The target is a phage protein from Pseudomonas.

Target sequence: MSEVNRDITLEFADLEFTFHLTPQDVTKYFNSTTNNNKVAPANNLLMTTVKQEEKASLKPFLANPVTVMELVGALLEEYSPDIDVIVKKPSTTLSA

Starting nanobody, numbered sequentially along its chain: DVQLVESGGGLVQPGGSLRLSCAASGRLSSRAIMGWFRQAPGKEREFIGAIFWRSGGVYYALSEYGRFTISRDNSKNTLYLQMNSLRPEDTAVYYCAAIDFELNSNGEKSLYWGQGTLVTVSS

Predicted starting complex, target first:
Amino acid sequence: MSEVNRDITLEFADLEFTFHLTPQDVTKYFNSTTNNNKVAPANNLLMTTVKQEEKASLKPFLANPVTVMELVGALLEEYSPDIDVIVKKPSTTLSA
Amino acid sequence: DVQLVESGGGLVQPGGSLRLSCAASGRLSSRAIMGWFRQAPGKEREFIGAIFWRSGGVYYALSEYGRFTISRDNSKNTLYLQMNSLRPEDTAVYYCAAIDFELNSNGEKSLYWGQGTLVTVSS
């Protein structure tokens, strides 16, 4: 069971695509990416996380590696939690 | 082009701490993601975590990396990995990497790797 599952909707080409991301999906993407294999892991992330009924509509766009990488970039930026903001503790009152 | 140079590796006793640095030369856009990987002898490369350059948000691959903290210094274009409570199984070559989702002038996505820095945890 994952605690940080996110549904993220991206809009492009007058369409909407919804992706269900888990920590395991994101970790697999980073583990698979190499200089010789940059686009395939990105394509896999998109195709395995997009809503099932939207796969057929998404797939033609992924023939363009620029589109693949733009979508992955947007997706990961939305997925990223801002963990740094939770460092405020009871013992660290605001400067006031 | 961007070059990544890791430093700070070495020999450390179990339970010890070590701070790795990764200096980036050249220009990374705000859409870049920088991260740490490691590869132990005979094992596959393992993703540790990454920082998103625009937001400063940090993502860790597994909760078992709670002994590790990723941070950055934007003014120095430097990524850090603080490793605490080190164990022999943390022995590996540690790599810094960066993926820049802003396409370069050739329309290509950019992926950069450092040379790696060896961390040995041994009693």

Every structure and binding effect here is a computed prediction, not a laboratory measurement.

Problem: The binder's G57, in CDR2, only grazes target P81 and I83. What does G57P do?

Solution: The candidate ranks far lower than the starting design, which remains the incumbent. No reliable pose emerges, but proline may restrict a backbone that needs glycine's freedom.

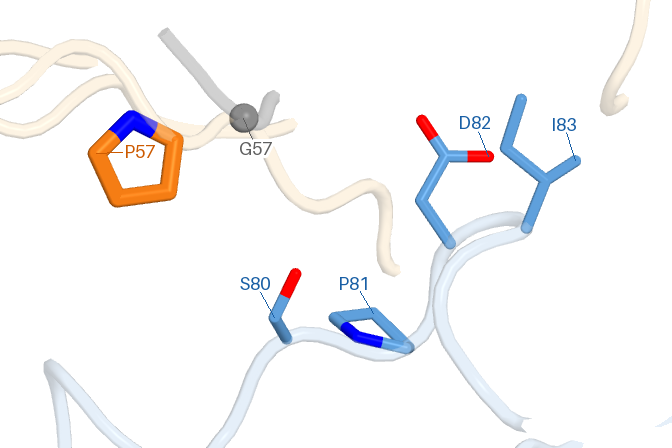
G57P near target P81 and I83, with the old side chain gray, the new one orange and target residues blue. Each close-up shows one of several predicted models, with close polar atoms joined by dashes; the text goes by what most predictions agree on, which may be fewer bonds.

Problem: Also in CDR2, F52 rests against target L76, E77 and S80. How does F52T fare?

Solution: It ranks worse. Its placement is uncertain, though threonine is probably too short to cover the same patch.

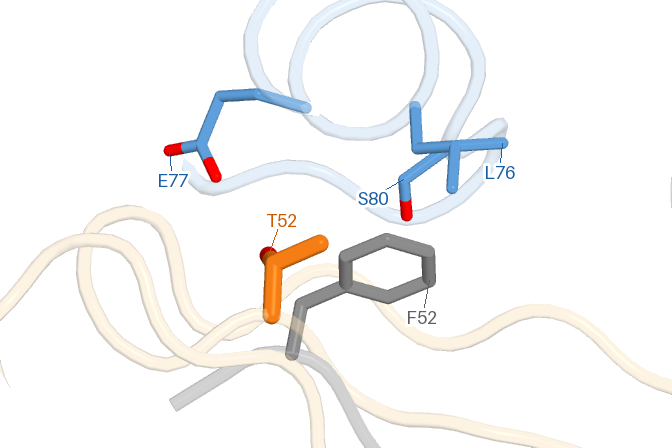
F52T beside target L76, E77 and S80.

Problem: In CDR1, R31 forms salt bridges with target E70 and E77. What happens when R31I joins F52Q and G57L, at the CDR2 positions just described?

Solution: Predicted binding is far weaker, with no dependable pose. Losing the charge, the ring or the glycine could each contribute.

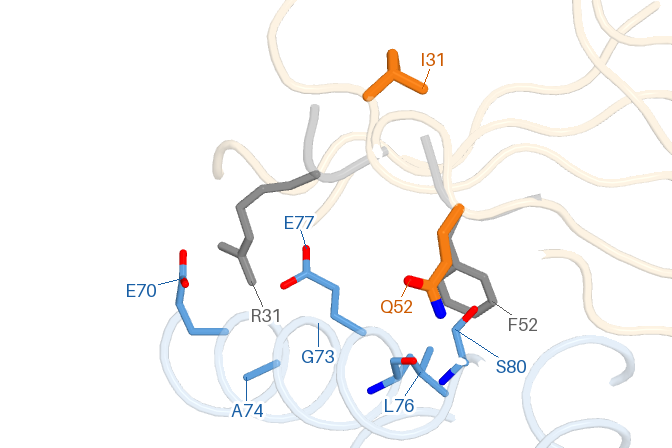
F52Q and R31I laid onto the incumbent's pose, near target E70, L76, E77 and S80.

Problem: What if G57E places an acid where the binder's glycine skims target P81 and I83?

Solution: This candidate ranks far lower and finds no convincing pose. With both proline and glutamate faring badly, the position may need glycine's small size or flexibility.

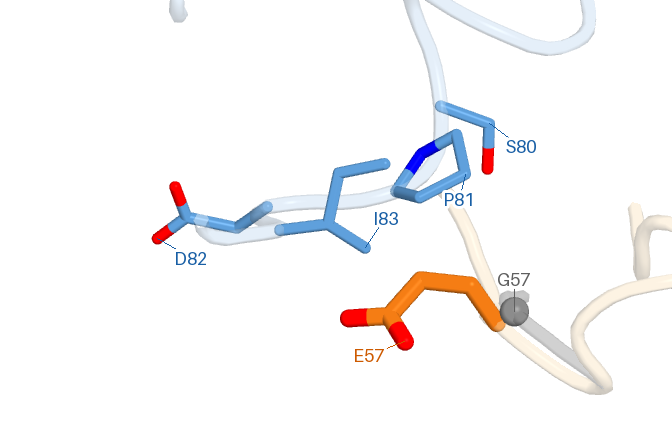
G57E alongside target S80 through I83.

Problem: V58 in CDR2 brushes target P81, and K109 in CDR3 brushes target K38. What comes of V58T with K109M?

Solution: The pair ranks far higher and becomes the incumbent. T58 still only brushes P81, while M109 lies against target K38 and M69 and hydrogen-bonds to K38 through its backbone. Binder L103 gains contact with target M69 and E70. Replacing a positive charge near K38 with a nonpolar chain plausibly helps, although neither change is tested alone.

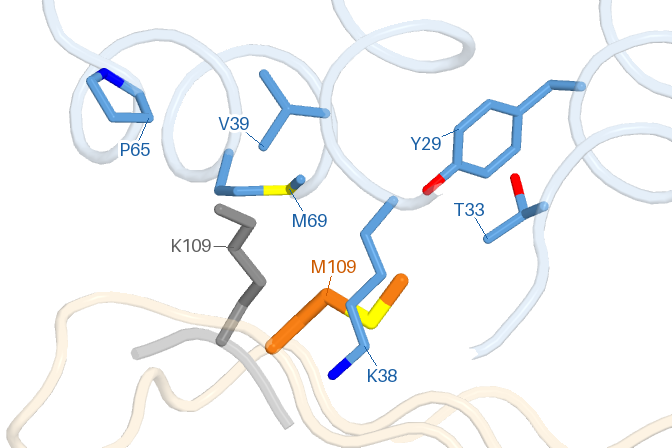
K109M among target Y29, K38 and M69.

Problem: L103, in CDR3, now leans on target M69 and E70. How does L103K compare?

Solution: It ranks far worse. Lysine touches target V66 instead and forms no salt bridge with E70, suggesting that this spot rewards nonpolar packing over charge.

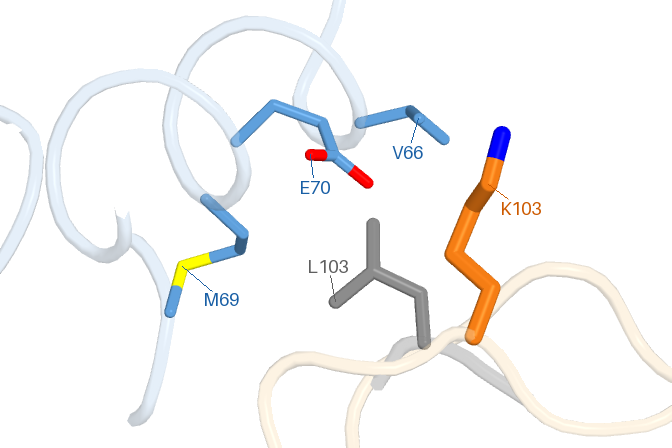
L103K with target V66, M69 and E70.

Problem: Y59 in CDR2 touches target P23, V26 and Y79, and hydrogen-bonds to T27 and the P23 backbone. F101 in CDR3 sits among target Y29, V72, G73 and L76. What do Y59H and F101S do together?

Solution: The candidate is predicted to bind far more weakly. H59 keeps the T27 bond and considerable packing, whereas S101 scarcely reaches G73. The missing phenyl ring is the likelier cause, but the changes are not separated.

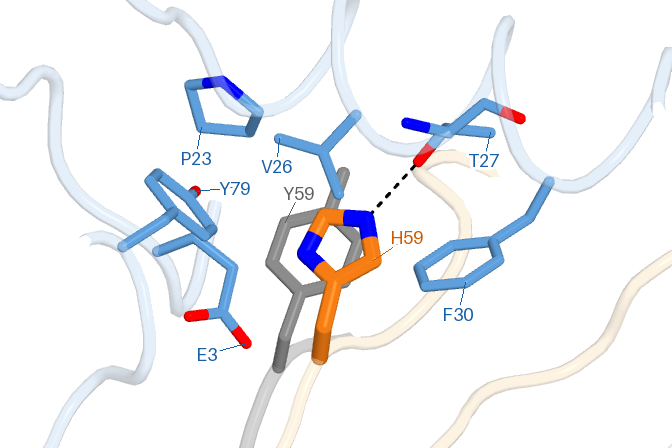
Y59H near target P23, V26, T27 and F30.

Problem: I33 in CDR1 contacts target F30 and L76. In CDR3, L103 contacts target M69 and E70, and S105 has no lasting partner. Where do I33V, L103A and S105P land?

Solution: Together they rank far lower. V33 loses L76, A103 only skims target V66 and E70, and P105 remains without a partner. Shorter side chains probably leave gaps, and proline may also strain the loop.

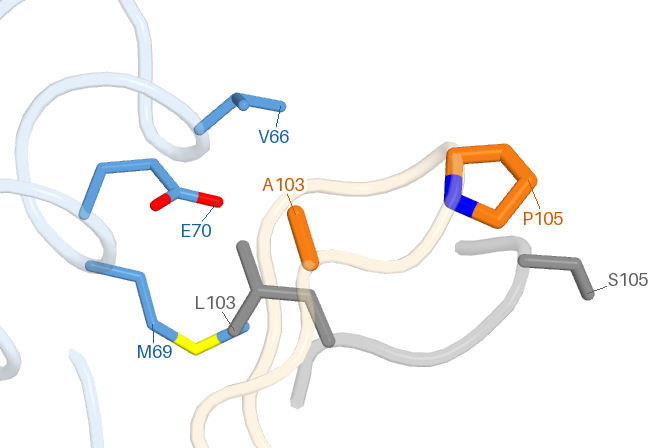
L103A and S105P with target V66, M69 and E70.

Problem: L103I rearranges the branching of the binder side chain that meets target M69 and E70. Does that matter?

Solution: Yes, it ranks lower. Isoleucine contacts target V66 and M69 but leaves E70, and binder R31 loses its bridge to target E77. Shape seems to count alongside hydrophobicity.

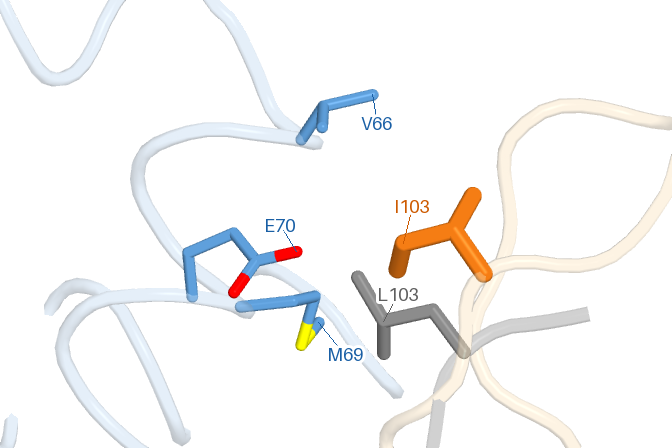
L103I beside target V66, M69 and E70.

Problem: Binder Y59 combines packing with hydrogen bonds to target T27 and the P23 backbone. What does the larger ring of Y59W bring?

Solution: Predicted binding is weaker. Tryptophan lies against target V26, F30 and Y79 but makes neither hydrogen bond, so the tyrosine hydroxyl appears useful here.

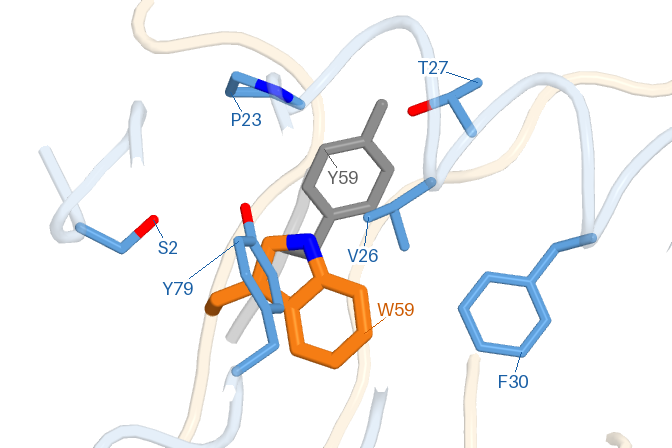
Y59W among target P23, V26, T27, F30 and Y79.

Problem: L103G removes the binder side chain facing target M69 and E70. How does that rank?

Solution: Far worse. Glycine keeps no consistent contact, and the bridge from binder R31 to target E77 disappears. Lost packing and a looser loop are both plausible causes.

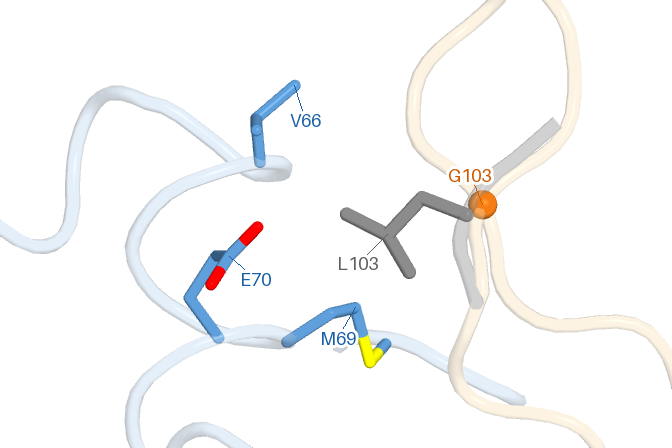
L103G opposite target V66, M69 and E70.

Problem: Binder F52 touches target L76 and S80, its CDR2 neighbor R54 pairs with target E77, and binder F101 meets target Y29, V72, G73 and L76. What follows from F52K, R54Y and F101Y?

Solution: This candidate ranks higher and takes over as the incumbent. K52 runs along E77 and hydrogen-bonds to the target backbone at E77 and Y79. Y101 keeps most of the ring's packing and hydrogen-bonds to Y29, while Y54 has no stable contact. The new bonds may outweigh the lost salt bridge, though no single change can claim the gain.

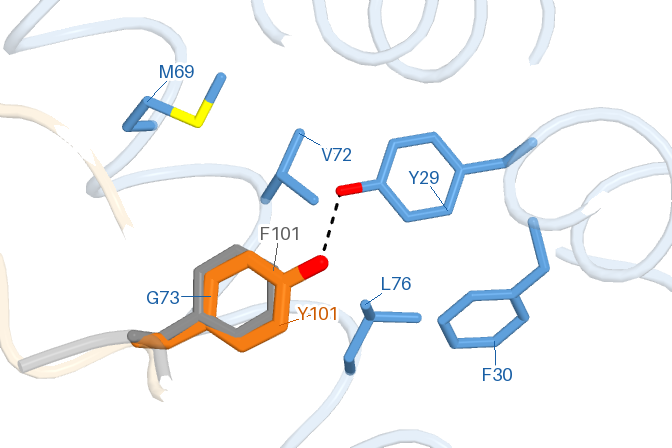
F101Y with target Y29, V72, G73 and L76.

Problem: In this incumbent, R31 bridges to target E70 and E77, T58 hydrogen-bonds to target D84, and CDR3's S110 grazes target K38. What about R31G, T58V and S110R?

Solution: The combination ranks far worse and cannot be placed reliably. It removes polar partners for the target's acids and may put a positive charge near K38, either of which could hurt.

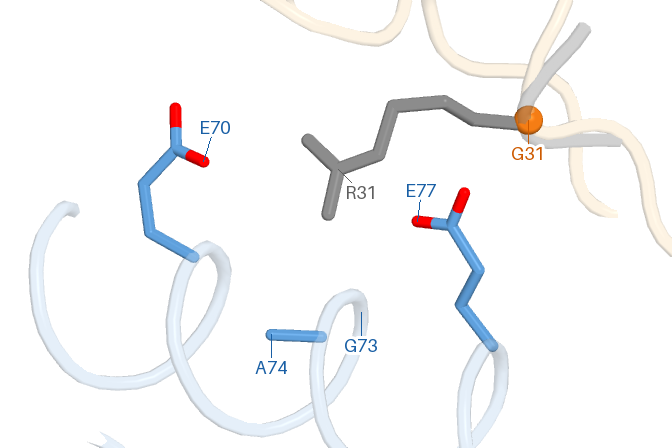
R31G laid onto the incumbent's pose, near target E70 and E77.

Problem: Binder I33 touches target L76, and binder K52 holds the target backbone at E77 and Y79. L111 in CDR3 lies on target T34 and N35, its backbone hydrogen-bonding to N35. How do I33L, K52I and L111Q fare?

Solution: Binding is expected to be far weaker. No trustworthy pose shows why, though isoleucine cannot make lysine's side-chain hydrogen bonds.

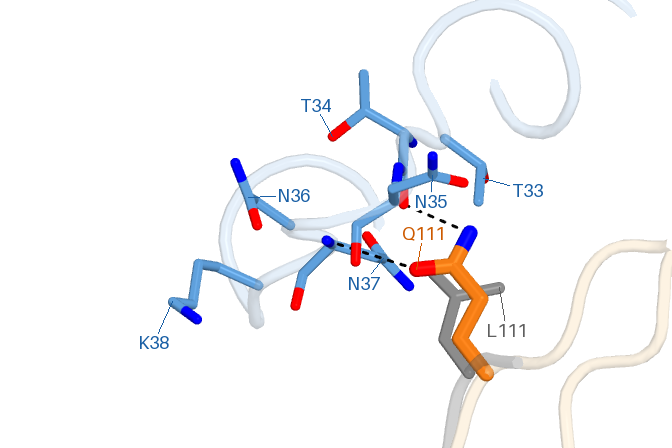
L111Q beside target T33, T34, N35 and K38.

Problem: What does R31N do alone, replacing the binder arginine that pairs with target E70 and E77?

Solution: It ranks far lower. Asparagine holds no lasting contact and the binder shifts on the target, suggesting that arginine's reach and charge help anchor it.

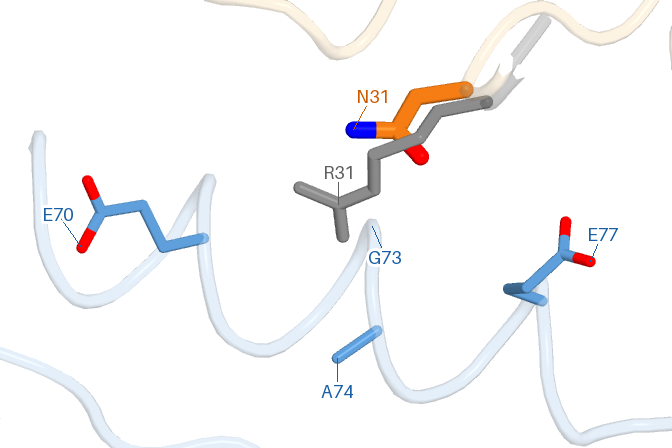
R31N near target E70 and E77.

Problem: I99, in CDR3, rests on target F30. What is the effect of I99F?

Solution: The candidate is predicted to bind more tightly and becomes the incumbent. Phenylalanine keeps F30 and also reaches target T33, while binder Y101 gains target M69. Fuller packing apparently offsets the salt bridges lost from binder R31 and E108 to target E77 and K38, respectively.

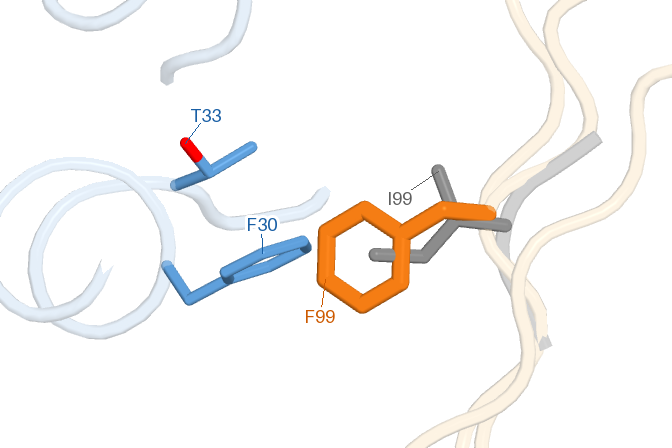
I99F with target F30 and T33.

Problem: Binder F99 covers target F30 and T33, while binder L103 covers target M69 and E70. What happens with F99I and L103S?

Solution: The pair ranks far worse. I99 touches only F30, and S103 hardly meets E70, although binder E108 regains its bridge to target K38. Undoing the previous gain probably costs something, and serine fits the pattern of other small replacements for L103.

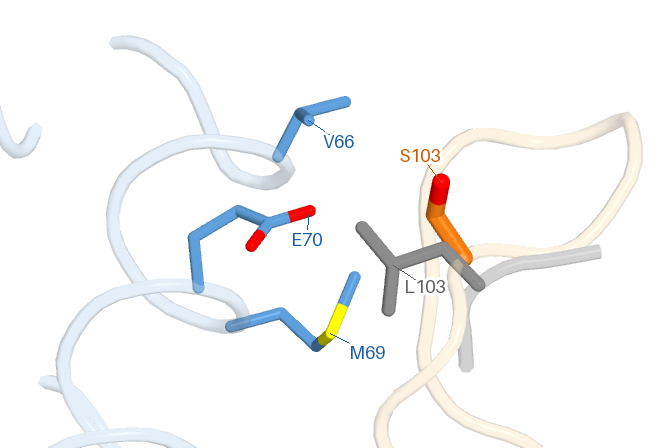
L103S beside target V66, M69 and E70.

The best design carries F52K, R54Y, V58T, I99F, F101Y and K109M. It ranks far higher than the start, and its interface is predicted with confidence.

Its sequence: DVQLVESGGGLVQPGGSLRLSCAASGRLSSRAIMGWFRQAPGKEREFIGAIKWYSGGTYYALSEYGRFTISRDNSKNTLYLQMNSLRPEDTAVYYCAAFDYELNSNGEMSLYWGQGTLVTVSS

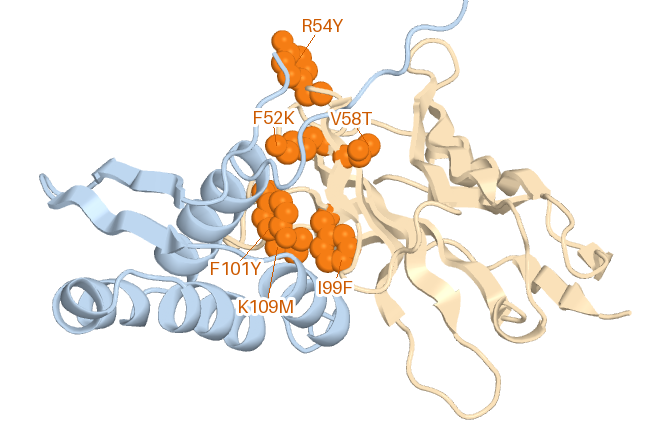
The final complex, with the target pale blue, the binder pale orange and side chains that differ from the start as orange spheres.

The predictions favor a binder that covers the target's helices with bulky, well-fitted CDR3 side chains. That means phenylalanine at 99 against target F30 and T33, an aromatic ring at 101 over target G73 and L76, and leucine at 103 on target M69 and E70. Methionine at 109 appears to suit target K38 and M69, though its support comes from a paired change.

Around that core, they favor arginine at binder position 31 facing target E70, and tyrosine at 59 beside target V26 and Y79. Lysine at 52 and a hydroxyl on the ring at 101 add hydrogen bonds, but are only assessed as part of a group.

The changes predicted to be worth avoiding are proline or glutamate in place of binder G57, short neutral residues at 31, threonine at 52, tryptophan at 59, and smaller, charged or differently branched side chains at 103.